The starting design is an antibody Fv directed at a DUF6578 domain-containing protein from Nocardiopsis.

Target sequence: MRTGTAKGTAVVWVESLRLQCCGDPFSVGAQVEWYLLPAEPGDRAWLGEILDRRTLAGITHRQEHHAGSQEPEAVAGTVRRIRVVRCRYAEVRGSAQRALRPVPESTELAEASHVHGWESSAEGAQVVGYLVDLETAD

Starting design: VH: EVQLVQSGAEVKKPGSSVKVSCKASGYTSDYNPFHWVRQAPGQGLEWIGEILPSDGKTNYNQKFKDRATLTVDKSTSTAYMELSSLRSEDTAVYYCARDFISPLGMRVLAIWGQGTLVTVSS VL: DIQMTQSPSSVSASVGDRVTITCKASQGISNNVAWYQQKPGKSPKLLIYAGNRRMSGVPSRFSDSGSGTDFTLTISSLQPEDFATYFCQQSNSLPLTFGGGTKVEIK

Folding the sequences together gives this model.
């Protein structure tokens, strides 16, 4: 269909919560219209707790669901790649607060052709989000 | 599209027990905990505990540890909360909720049941 | 247990007003805060979590800010449908704990 690379390319963080709650399932090859926000320094800070630096640096946007009457314009694009992000969480050792923190280096990325928010999780690891390569139109 | 539907209101006498059900419909996962939260009339919200369907692991608020029992039937996607040795202070609306975890391990209660009023009176 | 101290307990405001609700955690919780809206007779509804992550259908007039121990929910221009009680919740550690709530009443 299209041959040029001058169109936008986005790597979109999609939180599993947003898909599980309110989003539509999607597949590689699908045409979507999504509300996207640029990934901000605050987003990168907490994603850095689970993603390595190279993967984190590649993220350009996060998906925003429709936020009532005041939203950015939807961006049309084609889904080119989906990676499911899983991470184990454990209570901080010796902490009376029983706070959960990501287990270091437990993050797993797995390719998927279709996602619906309720993918089977590996034992002990939870699906926390998706990295979606989106080819945007001019 | 995911819904949590709870069992109906209950009237109980002091000293008895109550068991509230919470059925999940739509897509579900054994790796997202059910949580239970109660709200006494005119009061705030109080977390009772959580249960993970995949292995049945529970975490209880210490306040309820000796009286509350959380269970789940994976085959029906139904969670249960049983509270024993009821007293008038246990009169409240009991909610179930589903946990969704953020990347930093934040337990986020994104989906709530409609609530079940439990009235404890003579 | 981490205590969440929420204020004010109630506020009476007009449509269009800016409303600010605060929560203070008894110890550092990073940005592990969620905000809920509850209308009479209804279950709580998640609005925002983890620093301005608004749930689907939550208008941009709702925002949060803060880090560590001090957190704020702001309604930039109060609308009639915003009449409700609002709760903060920390999810940094168990037990999960909630603020005492803020009832927003529209004049």

All structures here, and all judgments of whether a substitution strengthens, weakens or preserves binding, are computed rather than measured. Binder residues carry the prefix H: (heavy chain) or L: (light chain), and target residues have none. Numbering runs sequentially along each chain and follows no antibody scheme.

In CDR-H3, H:F100 rests against L17, Q20 and W118, H:I101 against Y89 and Q126, and H:P103 and H:L104 against W46. CDR-H1 gathers around W118 and reaches S121. From the light chain, L:Y49 hydrogen-bonds to E15 and lies on L17, L:R53 forms a salt bridge with E15, L:M55 and L:S56 cover C21 and C22, and CDR-L3 meets Q97 and R98. This design is the first running best.

## Variant 1: H:L104G

The H:L104G variant is predicted to bind much like the running best and is not kept. Leucine packs against W46, whereas glycine only grazes W46, Y89 and L100. The L:R53 salt bridge to E15 and a hydrogen bond from H:N59 to R98 also disappear. The contacts do not explain why these losses are tolerated.

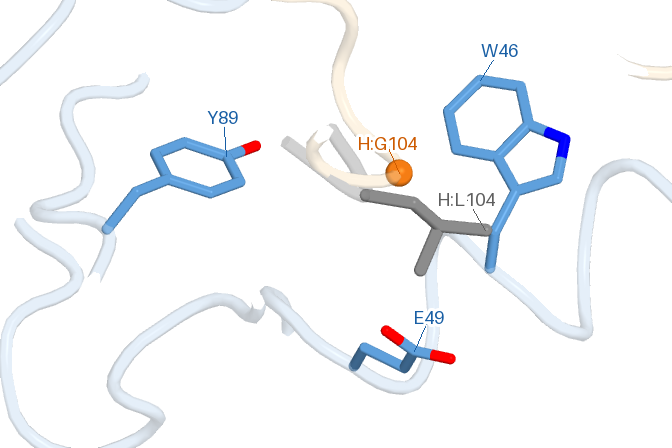
H:L104G near W46, E49 and Y89, with the old side chain in gray, the new residue in orange and target residues in blue. These views use one predicted model apiece and draw its polar contacts as dashes; the text follows the consensus of the predictions, so the two can differ.

## Variant 2: H:S102W, H:P103L, H:L104Y

When H:S102W, H:P103L and H:L104Y are modeled together, the stability of the complex is essentially unaffected, and the running best stands. Tryptophan reaches E15, where serine only brushed Y89. Leucine keeps proline's contact with W46 but loses its backbone hydrogen bond to Y89, and tyrosine leaves W46. Gains and losses along CDR-H3 may cancel.

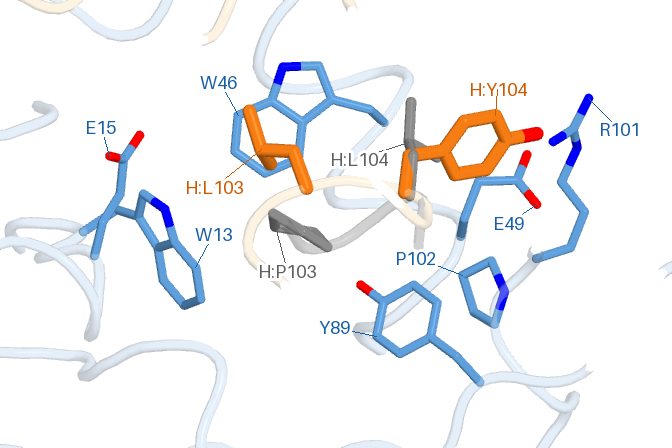
H:P103L and H:L104Y with E15, W46, Y89 and R101.

## Variant 3: H:N32S

Taken on its own, H:N32S appears binding-neutral in the model and is set aside. The shorter CDR-H1 side chain loses contact with W118, while L:S56 gains a hydrogen bond to H65. The other residues around W118 probably cover it well enough.

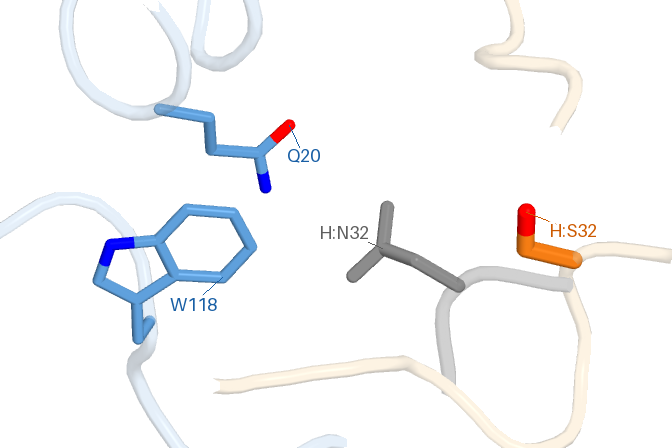
H:N32S with Q20 and W118.

## Variant 4: L:S56G

For L:S56G, predicted affinity is flat, so serine stays. This CDR-L2 residue sits against C22, which glycine scarcely reaches, suggesting that the small polar side chain contributes little.

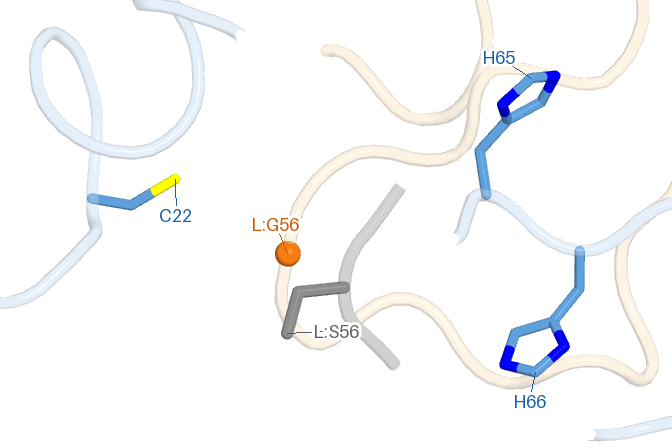
L:S56G with C22, H65 and H66.

## Variant 5: L:S93T

The L:S93T variant is expected to bind the target about as strongly as the running best and is not adopted. Threonine preserves the CDR-L3 packing against Q97 but, despite its hydroxyl, lacks serine's hydrogen bond to the Q97 backbone. That bond seems dispensable.

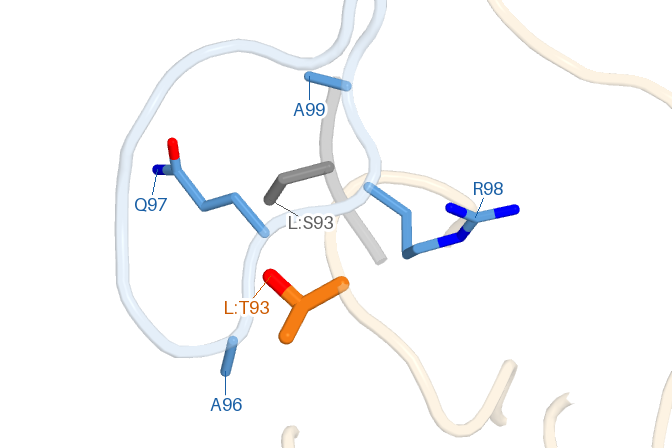
L:S93T with Q97, R98 and A99.

## Variant 6: H:P103I

The H:P103I variant is computed to differ little from the running best in binding, so proline remains. Isoleucine retains the W46 contact and the backbone bond to Y89, and extends to W13, L47 and I50. Elsewhere, L:S56 bonds to H65 and H:E50 forms a salt bridge with R98, although the like-charged H:R107 also approaches R98. The hydrophobic patch appears to accept a larger side chain without rewarding it.

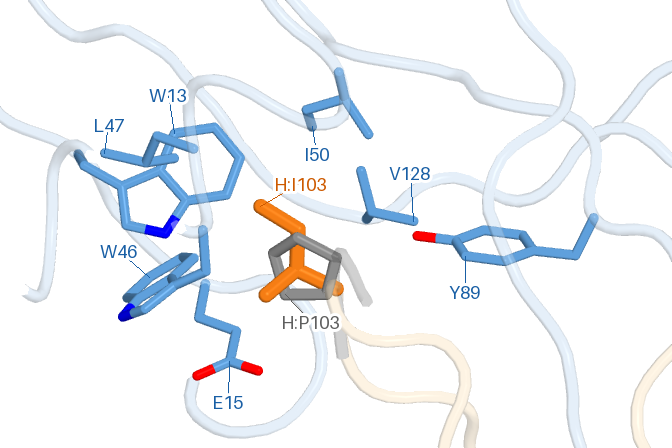
H:P103I with W13, W46, L47, I50 and Y89.

## Variant 7: H:A110S, L:M55L, L:S56L

Modeling H:A110S, L:M55L and L:S56L leaves the complex about as stable as before, and none is retained. H:S110, like alanine, only skims the target. L:L55 holds C21 but gives up methionine's contact with L17, while L:L56 reaches H65 as well as C22. H:F100 loses W118 and gains S16. The packing seems merely redistributed.

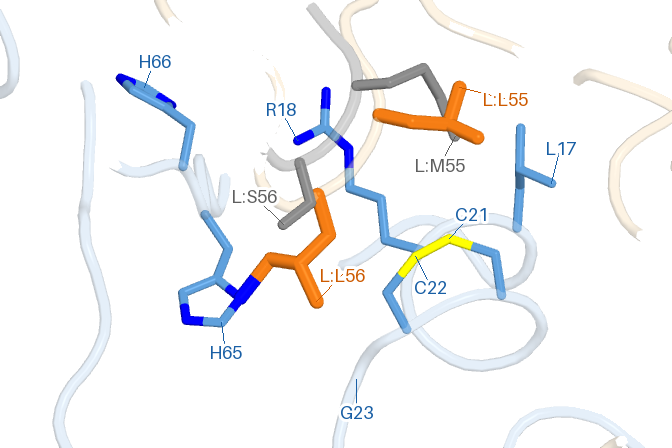
L:M55L and L:S56L with L17, C21, C22 and H65.

## Variant 8: H:Y31S

By itself, H:Y31S is predicted to favor binding, and this variant becomes the running best. Tyrosine simply lies against S121, whereas serine also hydrogen-bonds to its backbone and side chain. H:P33 gains contact with Q126 and H:L52 with G124, while H:N59 loses its bond to R98. In this background, the small residue may let CDR-H1 settle within hydrogen-bonding distance of the target loop.

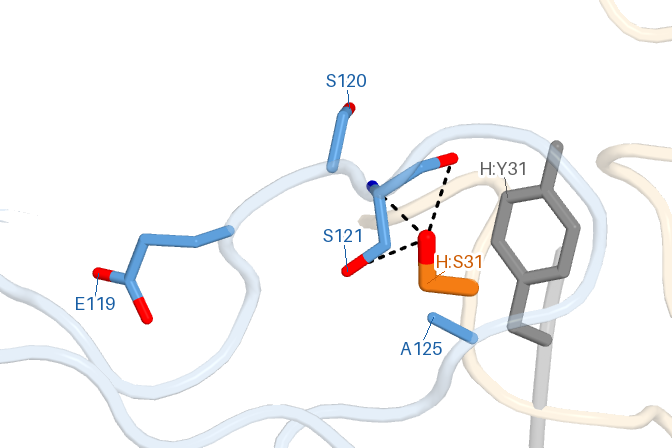
H:Y31S with E119, S120 and S121.

## Variant 9: H:Y27T, H:F100G, H:A110P

With H:Y27T, H:F100G and H:A110P, predicted affinity rises, and all three join H:Y31S in the running best. Threonine keeps H116 but releases W118, and glycine gives up phenylalanine's packing against L17. Proline lies against L17, Q20 and W118, where alanine only grazed L17, and neighboring H:I111 gains C21. The recent H:P33 and H:L52 contacts lapse. Proline's compact, rigid ring may take over the surface that phenylalanine covers in the starting design, but no substitution can be credited separately.

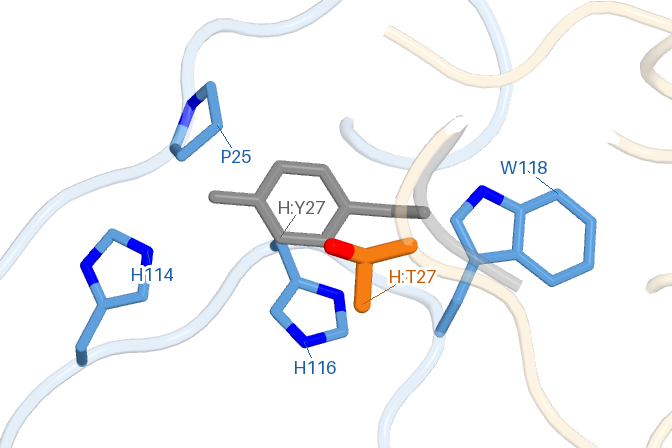
H:Y27T with H114, H116 and W118.

## Variant 10: L:R53F

The L:R53F variant binds about as strongly as the running best in the model and is not kept. In CDR-L2, phenylalanine packs against E15 and W46 but cannot reproduce arginine's salt bridge to E15. Aromatic packing may compensate, or the charge pair may be worth little.

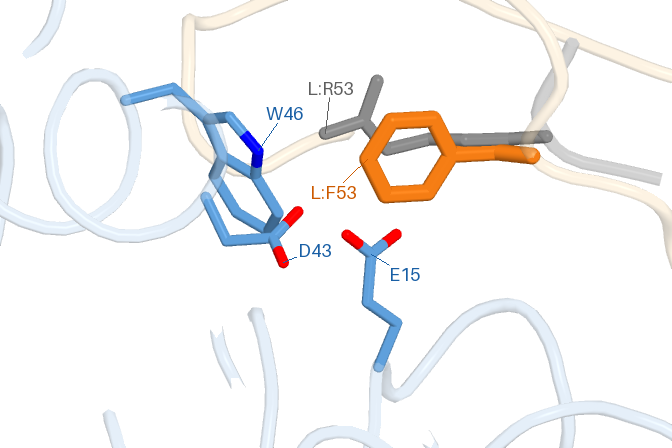
L:R53F with E15, D43 and W46.

## Variant 11: H:L104G

In the present background, the H:L104G variant is predicted to be on a par with the running best, and leucine stays. Packing against W46 and E49 gives way to a backbone hydrogen bond to R101, and L:R54 gains a salt bridge with E64. As in variant 1, the leucine side chain appears inessential.

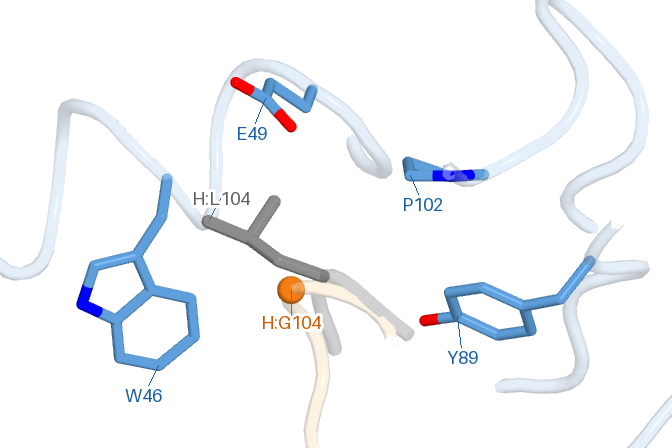
H:L104G with W46, E49, Y89 and P102.

## Variant 12: L:Y49F

When L:Y49F is modeled, the complex is about equally stable, so tyrosine is retained. Removing the hydroxyl from this framework residue eliminates the hydrogen bond to E15, while the ring remains on L17. Any contribution from this position is therefore more likely to come from the ring.

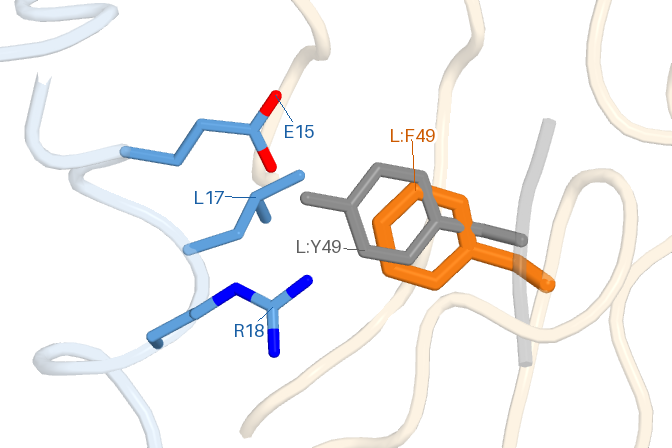
L:Y49F with E15, L17 and R18.

## Variant 13: H:N59Q, H:G105A, L:Y49K

Taken together, H:N59Q, H:G105A and L:Y49K are predicted to disfavor binding strongly and are discarded. In CDR-H2, glutamine hydrogen-bonds to R98, which asparagine hardly reaches. Alanine loses glycine's glancing contacts with Y89 and L100, and lysine loses both E15 and L17. New CDR-H3 backbone bonds to S16 and Y89 do not rescue the variant. Since variant 12 tolerates loss of the E15 bond, replacing the ring beside hydrophobic L17 with a charge is a plausible cause. Alanine might also restrict a CDR-H3 conformation that needs glycine, and the effects are not separated.

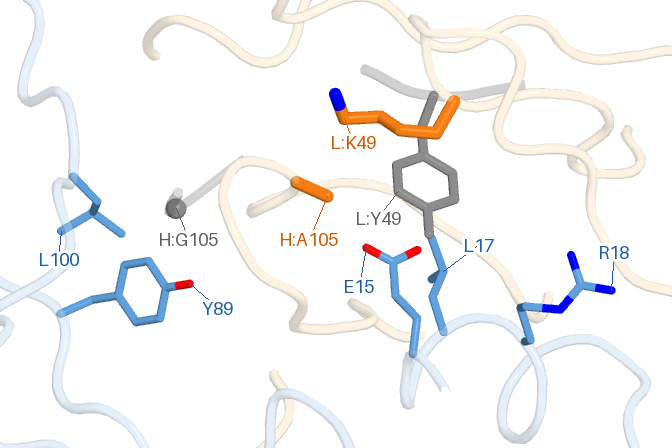
L:Y49K and H:G105A with E15, L17, Y89 and L100.

## Variant 14: H:S31Y

Computed affinity holds level for H:S31Y, and serine is kept. The restored tyrosine loses serine's backbone bond to Q126 and packs against S121 and G124. Unlike the starting tyrosine, it also hydrogen-bonds to the S121 backbone. Read with variant 8, this suggests that the bond matters more than side-chain size, and that serine's advantage depends on its surroundings.

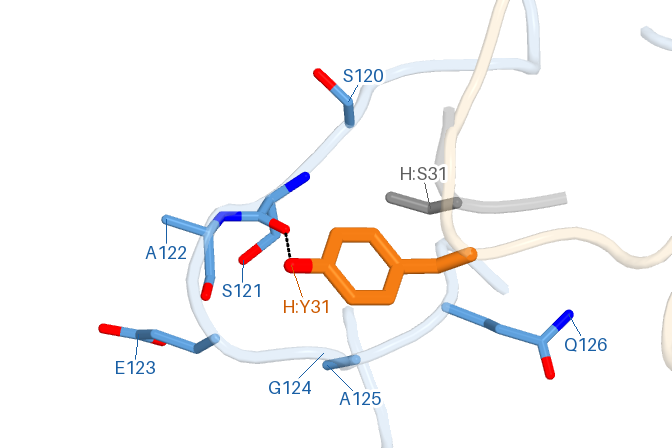
H:S31Y with S121, G124 and Q126.

## Variant 15: H:L104W, H:P110W, L:M55Y

The variant carrying H:L104W, H:P110W and L:M55Y is expected to bind less strongly than the running best and is dropped. H:W104 retains W46 and E49, H:W110 adds C21 to proline's contacts, and L:Y55 keeps C21 but loses L17. CDR-H1 gains contacts with W118, S120 and Q20, but H:T27 leaves H116 and H:S31 loses its bond to the S121 backbone. The combined bulk may shift how the binder sits, although no single ring can be blamed.

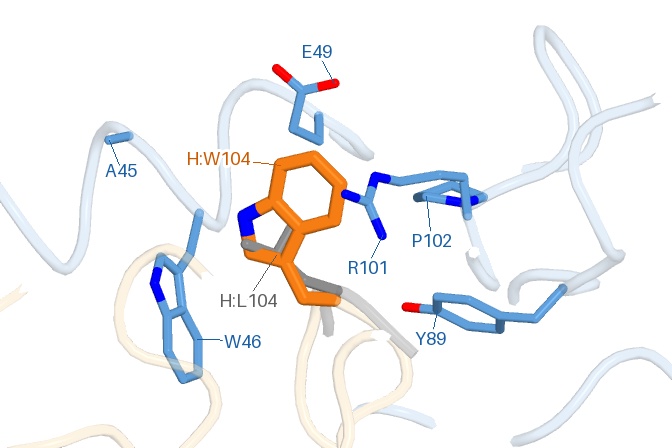
H:L104W with W46, E49, Y89 and R101.

## Variant 16: H:T27H, H:N32I, L:N92L

When H:T27H, H:N32I and L:N92L are modeled, the complex is destabilized, and the running best stands. Histidine adds W118 to the H116 contact, isoleucine stays on W118, and leucine packs against A99, which asparagine only brushed. H:S31 again loses its bond to the S121 backbone. That loss may outweigh the added packing, but it cannot be assigned to one substitution.

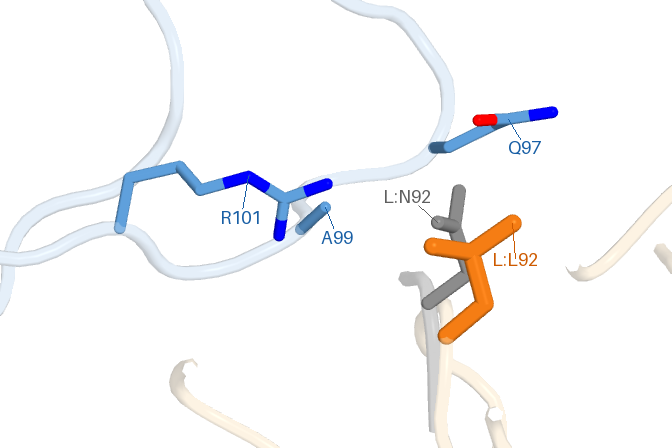
L:N92L with Q97, A99 and R101.

## Variant 17: L:S91G

On its own, L:S91G appears to favor binding in the model and is carried into the running best. Neither serine nor glycine at this CDR-L3 position makes a persistent target contact, so the contacts do not explain the gain. An indirect effect on loop conformation is possible.

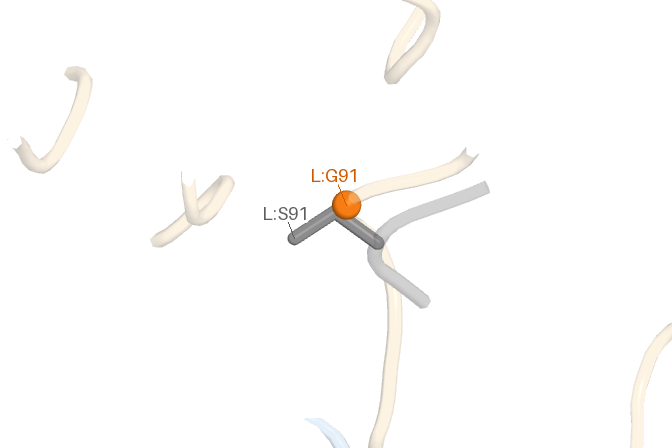
L:S91G, with no target residue close enough to be drawn.

## Final design and target preferences

The overall best is variant 17, which carries H:Y27T, H:Y31S, H:F100G, H:A110P and L:S91G. It is predicted to bind far better than the starting design, and its interface is modeled with confidence.

Final design: VH: EVQLVQSGAEVKKPGSSVKVSCKASGTTSDSNPFHWVRQAPGQGLEWIGEILPSDGKTNYNQKFKDRATLTVDKSTSTAYMELSSLRSEDTAVYYCARDGISPLGMRVLPIWGQGTLVTVSS VL: DIQMTQSPSSVSASVGDRVTITCKASQGISNNVAWYQQKPGKSPKLLIYAGNRRMSGVPSRFSDSGSGTDFTLTISSLQPEDFATYFCQQGNSLPLTFGGGTKVEIK

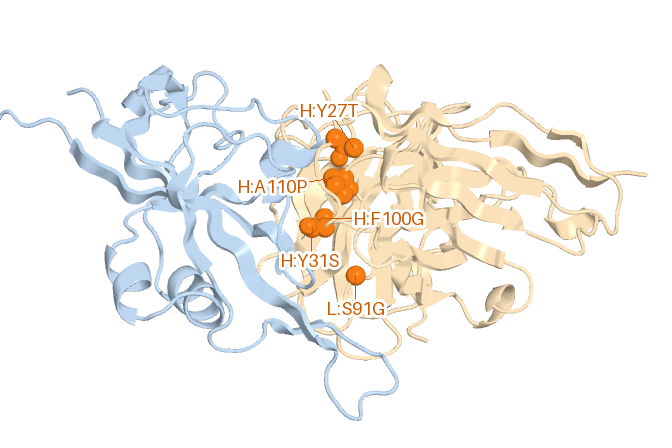
The whole final complex, with the target in pale blue, the binder in pale orange and side chains that differ from the start as orange spheres.

The predictions favor compact, largely nonpolar cover of L17, Q20, C21 and W118. H:V108, H:P110 and H:I111 supply it, with L:M55 on C21 and C22 and an aromatic residue, tyrosine or phenylalanine, at L:49. Proline at H:110 is supported only in combination with glycine at H:100 and threonine at H:27. Around W46 and Y89, the interface rests on hydrophobic H:I101 and H:P103, and isoleucine serves about as well at H:103. The predictions also favor a residue at H:31 that hydrogen-bonds to the S121 backbone, as serine can, and glycine at L:91.

Positions H:104, L:53, L:56 and L:93 tolerate the single substitutions tried, and neither the hydrogen bond nor the salt bridge to E15 seems individually necessary. The changes to avoid, each inferred from combined substitutions, are lysine at L:49 alongside loss of glycine at H:105, large aromatics together at H:104, H:110 and L:55, and larger CDR-H1 residues where they cost the S121 bond. Added contact alone does not reliably raise predicted affinity for this target.